Student: A phenylalanine on one of the target's strands stands out at this site, with several binder side chains gathered around it. The target is UPF0102 protein H0V00_01605, from the Terrabacteria group.

Its sequence is: MTRTARQGLGAAGERLARRHLEEQGFTFLAANWRYAGGELDLVMRDGDVLIFVEVKTRRGERLGAAEESLTPVQAGRLLRAAQLFLAARPEFADTFWRIDLMAITLGPSGAVSRLTHIPNAVQSP

The starting minibinder is: RRRDRRILERAARRRPDRVRARSRGREVVYTLRELLAAQQFRVRRRDGYLRVTFLDRRGYVAEARIP

Predicted structure:
Amino acid sequence: MTRTARQGLGAAGERLARRHLEEQGFTFLAANWRYAGGELDLVMRDGDVLIFVEVKTRRGERLGAAEESLTPVQAGRLLRAAQLFLAARPEFADTFWRIDLMAITLGPSGAVSRLTHIPNAVQSP
Amino acid sequence: RRRDRRILERAARRRPDRVRARSRGREVVYTLRELLAAQQFRVRRRDGYLRVTFLDRRGYVAEARIP
Repeated sequence: MTRTARQGLGAAGERLARRHLEEQGFTFLAANWRYAGGELDLVMRDGDVLIFVEVKTRRGERLGAAEESLTPVQAGRLLRAAQLFLAARPEFADTFWRIDLMAITLGPSGAVSRLTHIPNAVQSP
Repeated sequence: RRRDRRILERAARRRPDRVRARSRGREVVYTLRELLAAQQFRVRRRDGYLRVTFLDRRGYVAEARIP
């Protein structure tokens, strides 16, 4: 898979994840947020809770447990990125927040063949 | 919030270890240790009790009252 195709796959997955969450009543705040070395795929809001969503997207039938979980390193990077986002946005200082994982598998046509949403996928230490 | 943590710790010394909390319209029992271990909680004083709101392990907002 080429670098451009891999970038396109990730962008498609993020758009599908956003659409799914909007259908569930979440409000969109930001996509592809980057600041001070932190990166966040999606930032959404569910009522009074701010939600940072990590999106993992794959093509094919080989969806493994790795795509439906976060390593300690990945979790740590997401926590730091979330904290950078919150520090940059004082209006959220008293807002509850969490980190979710969405794993999306696309079939040959580009349609979603599987979608897994894991709320609160990163527990703070 | 350090102030809210201090208030809850003080209450935990005076109260039973378990509290009832309401989450998504359901009642769930938590220990005071679980509330203190929650990464995010807020404490508000009321007449006769403390109202504690917190993020539960599933990522939903829950509320407990501590007499």

How do they meet?

Tutor: All the structures and binding outcomes we discuss are computed, not measured. That phenylalanine is the target's F96, and binder residues Q40, R42, T53, L55 and V61 lie against it from strands 3 to 5. Binder Q40 also hydrogen-bonds to the backbone of target W97, and R1 forms a salt bridge with target D94. The binder backbone at R57 and G59 hydrogen-bonds to target N120 and R98, respectively.

Student: What happens with the binder swaps Q39M, T53K and L55F?

Tutor: The mutant ranks far worse and is dropped. Originally, loop residue Q39 rests on target S124, while T53 and L55 on strand 4 meet target F96, with L55 also reaching target V49. The larger side chains may crowd this patch, but the mutant has no reliable pose to show it.

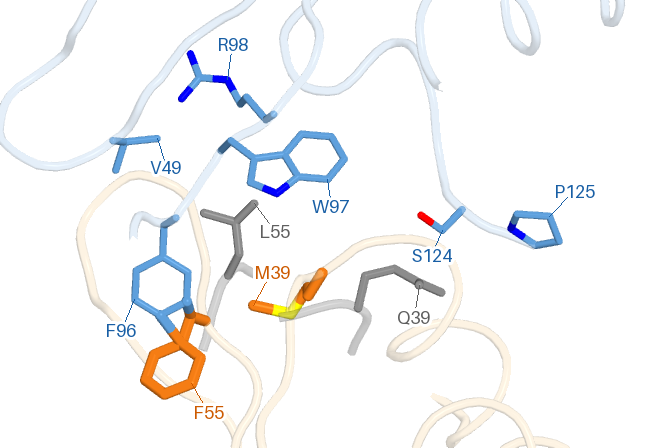
L55F and Q39M near target V49, F96 and S124, with old side chains gray, new ones orange and target residues blue. Throughout, dashed lines are the polar contacts of just the one model drawn; some don't hold up in repeat predictions, and the text doesn't count them.

Student: And Y49G, T53R and R58Q?

Tutor: Predicted affinity rises, making this the best design so far. R53 keeps threonine's contact with target F96 and adds a salt bridge to target D48, as suits a long side chain with a positive tip. That is a plausible cause, though not isolated. Binder position 49 has no stable contact either way, and 58 still grazes target P119 and N120.

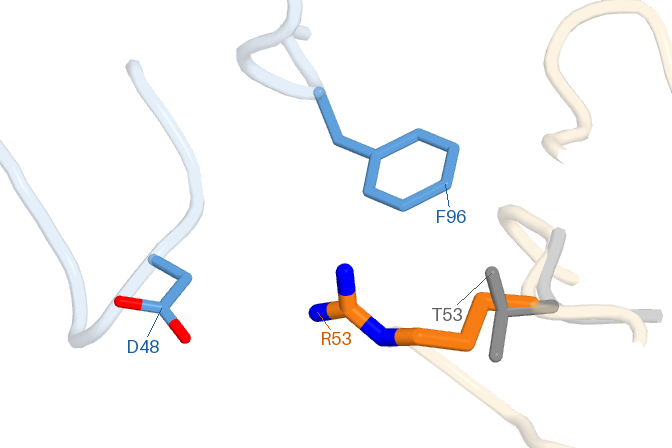
T53R with target D48 and F96.

Student: Building on that, what about D17G, V28L and D56I?

Tutor: This ranks higher, and all three carry forward. Binder positions 17 and 28 make no lasting contact, and 56 only brushes target N120 before and after. Binder Q39 trades its contacts with target Q123 and S124 for a hydrogen bond to N120, but the contacts don't clearly explain the gain.

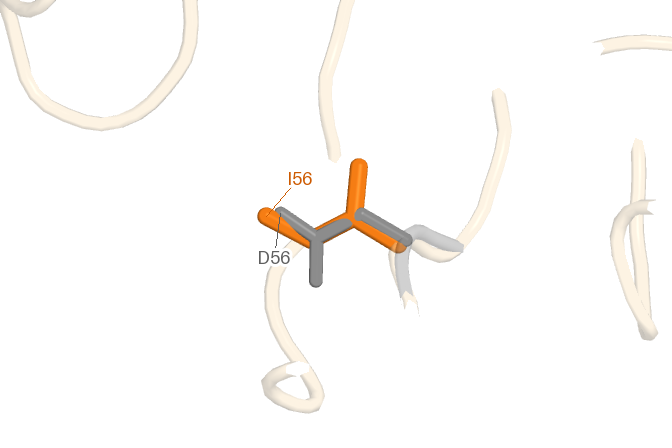
D56I, with no target residue close enough to draw.

Student: How do R1K, I56Q and G59Y fare?

Tutor: Computed binding goes down sharply. K1 preserves the salt bridge to target D94, and Q56 gives up a faint touch on target N120. On strand 5, G59's backbone bond to target R98 gives way to tyrosine packing against R98, P119 and N120, and binder R57 loses its backbone bond too. The ring may hold the chains apart where glycine lets them approach.

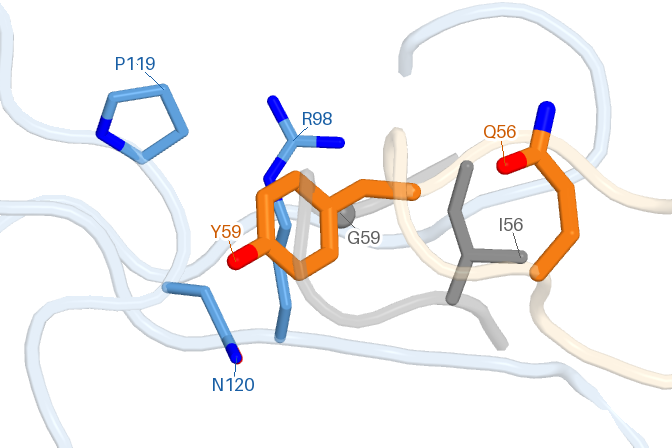
G59Y and I56Q beside target R98, P119 and N120.

Student: What about Q40I, F41L and R53K?

Tutor: That mutant ranks much lower. It cannot be placed with confidence, so its new contacts are unknown. Isoleucine lacks the amide that Q40 offers the backbone of target W97, and lysine may replace R53 imperfectly between target D48 and F96. Binder F41 only skims F96 to begin with.

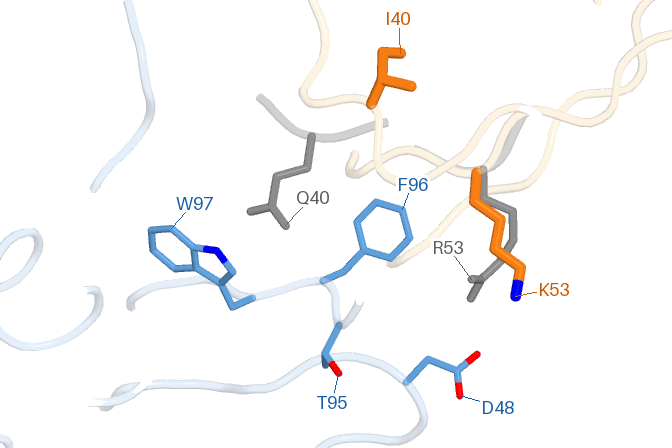
Q40I and R53K laid onto the earlier design's pose, near target D48, F96 and W97.

Student: Suppose the swaps are Q40D and F41Q.

Tutor: Predicted affinity falls steeply. The shorter D40 still meets target F96 but loses both the packing and the hydrogen bond with W97. Q41 loses its light touch on F96. Binder R42 gains a bond to the backbone of target D94, apparently too little to compensate.

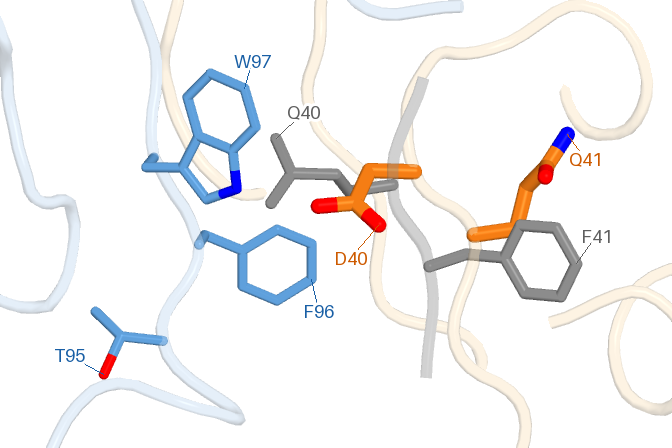
Q40D and F41Q with target T95, F96 and W97.

Student: And R53I with G59W?

Tutor: They are expected to reduce affinity greatly. No dependable pose emerges, but isoleucine cannot make R53's salt bridge to target D48, and tryptophan adds bulk where G59's backbone bonds to target R98. Either could be responsible.

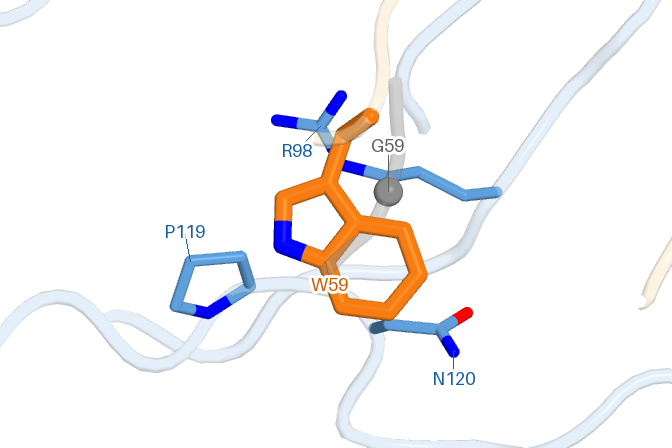
G59W near target R98, P119 and N120.

Student: What do F41L, F54H and L55A do?

Tutor: The design ranks far worse. Binder positions 41 and 54 still graze target F96. L55, which by now lightly touches target V49, F96, W97, R98 and N120, becomes an alanine packed against F96 alone. Binder Q39 also shifts from target N120 to S124. Losing hydrophobic bulk might loosen the interface or the binder's own fold.

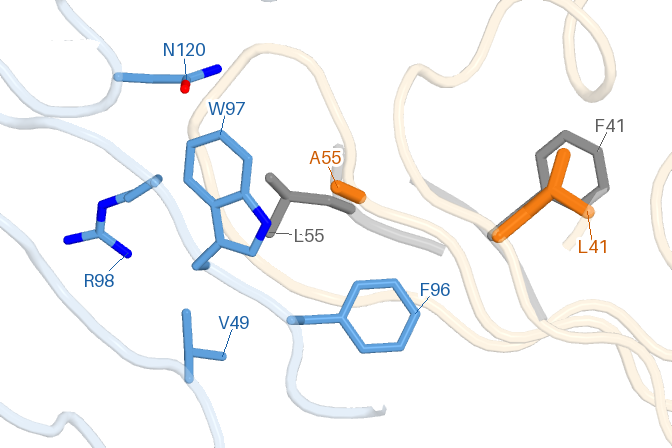
L55A and F41L with target V49, F96, W97, R98 and N120.

Student: How about R1Q, Q40D and G59D?

Tutor: Computed binding drops a long way. These swaps replace the partners of target D94, W97 and R98 at once, and the resulting pose is uncertain. They also make the binder less positive, which may suit the site's aspartates poorly.

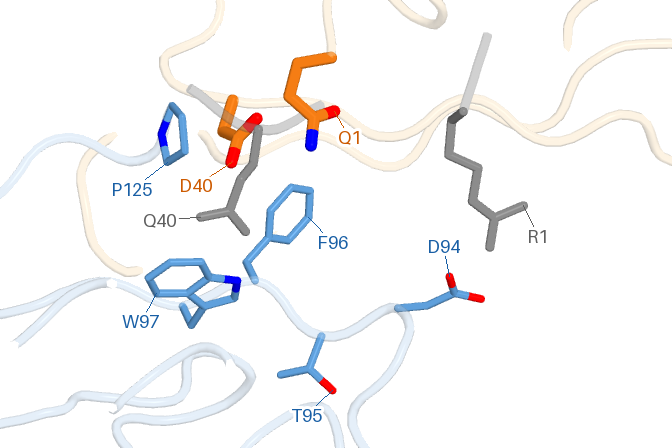
Q40D and R1Q near target D94, F96 and W97.

Student: And R1M with D4A?

Tutor: It ranks lower. R1's salt bridge to target D94 disappears, and M1 finds no stable partner. Position 4, in the binder's first helix, has none either way. Elsewhere, Q39 moves from target N120 to S124, and R42 bonds to the backbone of target D94. The missing charge pair is the likeliest cause.

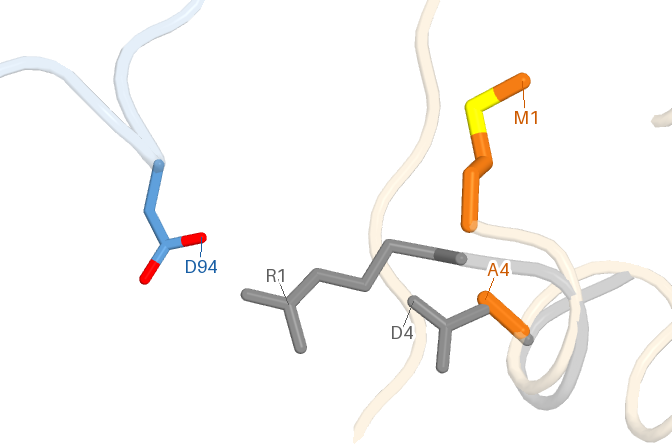
R1M and D4A with target D94.

Student: What comes of F41Y, R42W and G59W?

Tutor: Predicted affinity falls heavily. Beforehand, R42 lies against target F96, F41 brushes it, and G59 bonds to target R98. Afterward there is no trustworthy placement, so crowding by the two tryptophans is only a guess.

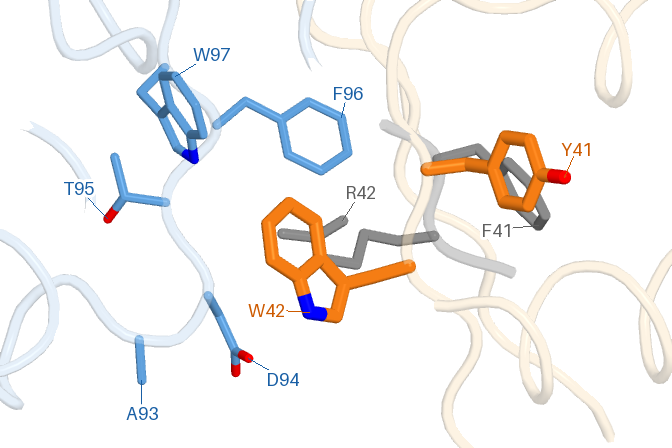
R42W and F41Y beside target residues A93 through W97.

Student: What about Q39N and Q58I?

Tutor: This pair ranks worse. Q39 hydrogen-bonds to target N120, whereas N39, one carbon shorter, rests on target S124. Binder position 58 stays at the fringe near target P119, so the lost reach at 39 may be what matters.

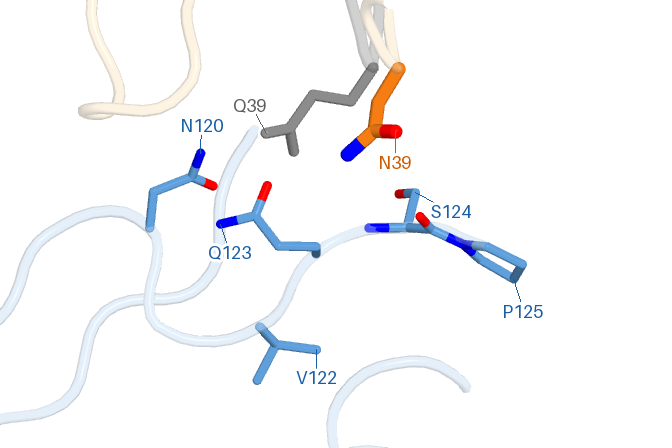
Q39N with target N120, Q123 and S124.

Student: And L55I, I56F and Q58V?

Tutor: The mutant ranks far lower. I55 settles on target F96 but gives up leucine's wider spread of light contacts. F56 gains a backbone bond to target N120, and V58 remains peripheral. Leucine's shape may fit better, though these contacts don't explain so large a loss.

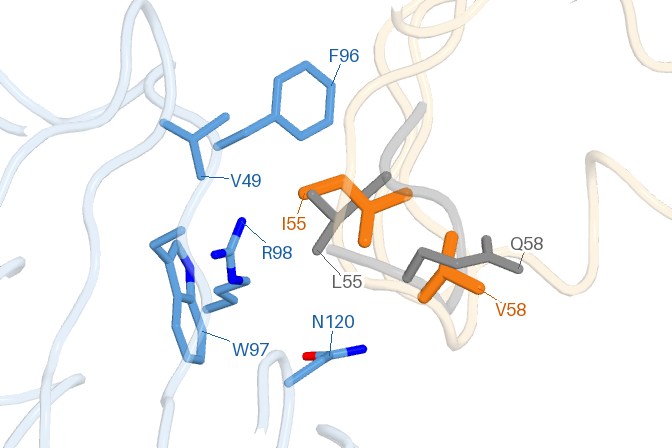
L55I and Q58V near target V49, F96 and N120.

Student: How do F54N, L55R and Y60V turn out?

Tutor: A large reduction in affinity is expected. The old contacts are all light: F54 with target F96, L55 around target V49 and F96, and Y60 with target D46 and R98. The new ones cannot be assigned reliably. Polar and charged replacements on strand 4 could disturb hydrophobic packing.

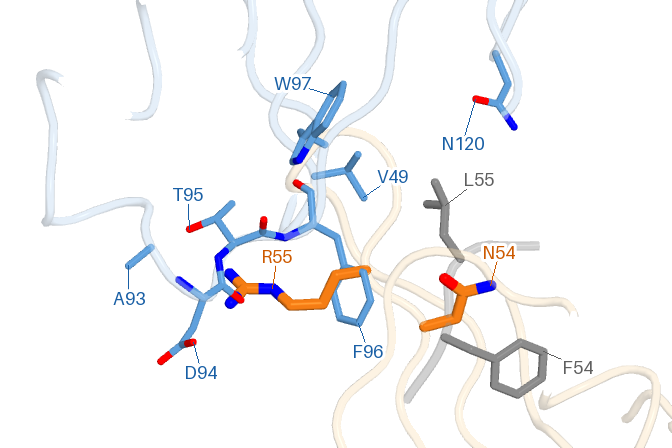
L55R and F54N laid onto the earlier design's pose, near target V49, F96 and W97.

Student: What about L35I and A37R?

Tutor: Computed binding goes up, and this becomes the best design so far. Both sit in the binder's second helix with no persistent target contact before or after, so the contacts leave the gain unexplained.

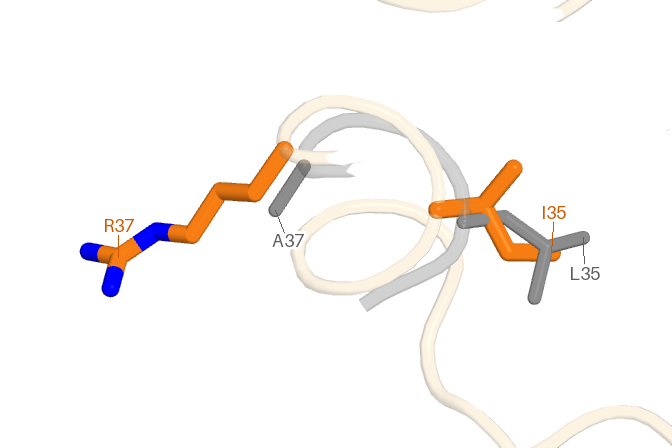
L35I and A37R, with no target residue near enough to show.

Student: From there, what do Q40L, F41V and R42H do?

Tutor: They rank much worse. The original strand 3 residues all meet target F96, F41 only faintly, and the mutant has no convincing pose. Leucine cannot reproduce a glutamine side chain's hydrogen bond to target W97, which may contribute.

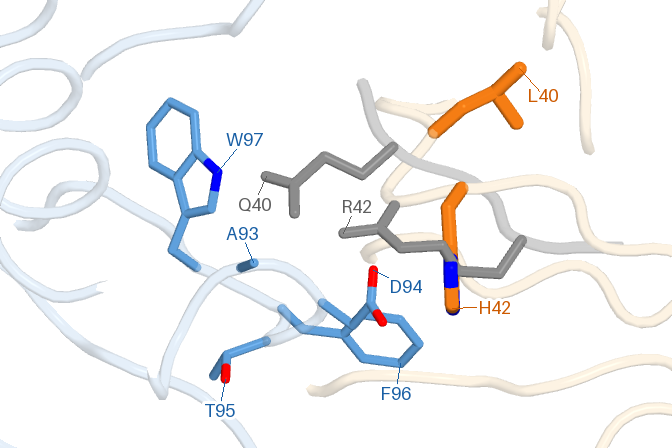
Q40L and R42H with target D94, F96 and W97.

Student: And R42M with R57F?

Tutor: Predicted affinity falls. M42 extends arginine's packing on target F96 to D94 and T95, and F57 retains the backbone bond to target N120. Wider contact is no guarantee of a better rank, and removing positive charge near target D94 perhaps outweighs it.

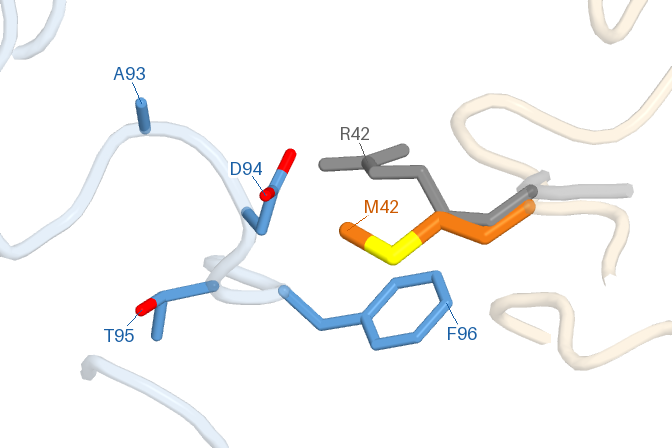
R42M beside target A93, D94, T95 and F96.

Student: What happens with Q39S, Q40M and Q58R?

Tutor: Computed binding goes far down. S39 merely grazes target S124, losing Q39's bond to target N120 and its packing on Q123. Binder position 58 stays marginal. M40 still lies against target F96 and W97 but lacks the hydrogen bond, suggesting that packing alone cannot replace the two glutamines.

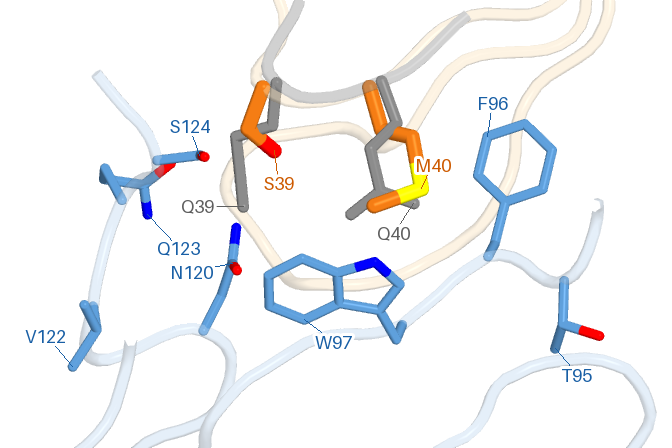
Q40M and Q39S with target F96, W97, N120 and S124.

Student: Which design is best overall?

Tutor: The one combining Y49G, T53R and R58Q with D17G, V28L and D56I, then L35I and A37R. It ranks far better than the start, and its interface is predicted with confidence.

Its sequence is: RRRDRRILERAARRRPGRVRARSRGRELVYTLREILRAQQFRVRRRDGGLRVRFLIRQGYVAEARIP

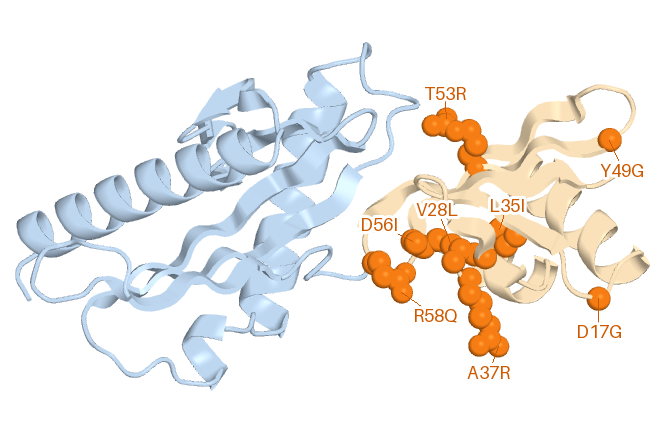
The whole final complex, with the target pale blue, the binder pale orange and side chains that differ from the start as orange spheres.

Student: So what does this target want from a binder?

Tutor: The predictions favor surrounding target F96 with binder Q40, R42, R53 and V61, and securing that patch with polar contacts. They favor glutamine at 40, to pack and reach the backbone of target W97, glutamine at 39 for target N120 and Q123, and a positive residue at 1 for target D94. In the final model, R1 also bonds to the backbone of target A93. Arginine looks suitable at 53, although its salt bridge to target D48 is absent from that model.

They also favor leucine at 55 and glycine at 59, with the binder backbone at 57 and 59 close to target N120 and R98. Since the swaps come in groups, each preference is an inference. On that basis, avoid bulk or charge at 59, removing or shortening the amide side chains at 39 and 40, replacing L55, and stripping positive charge from 1, 42 or 53.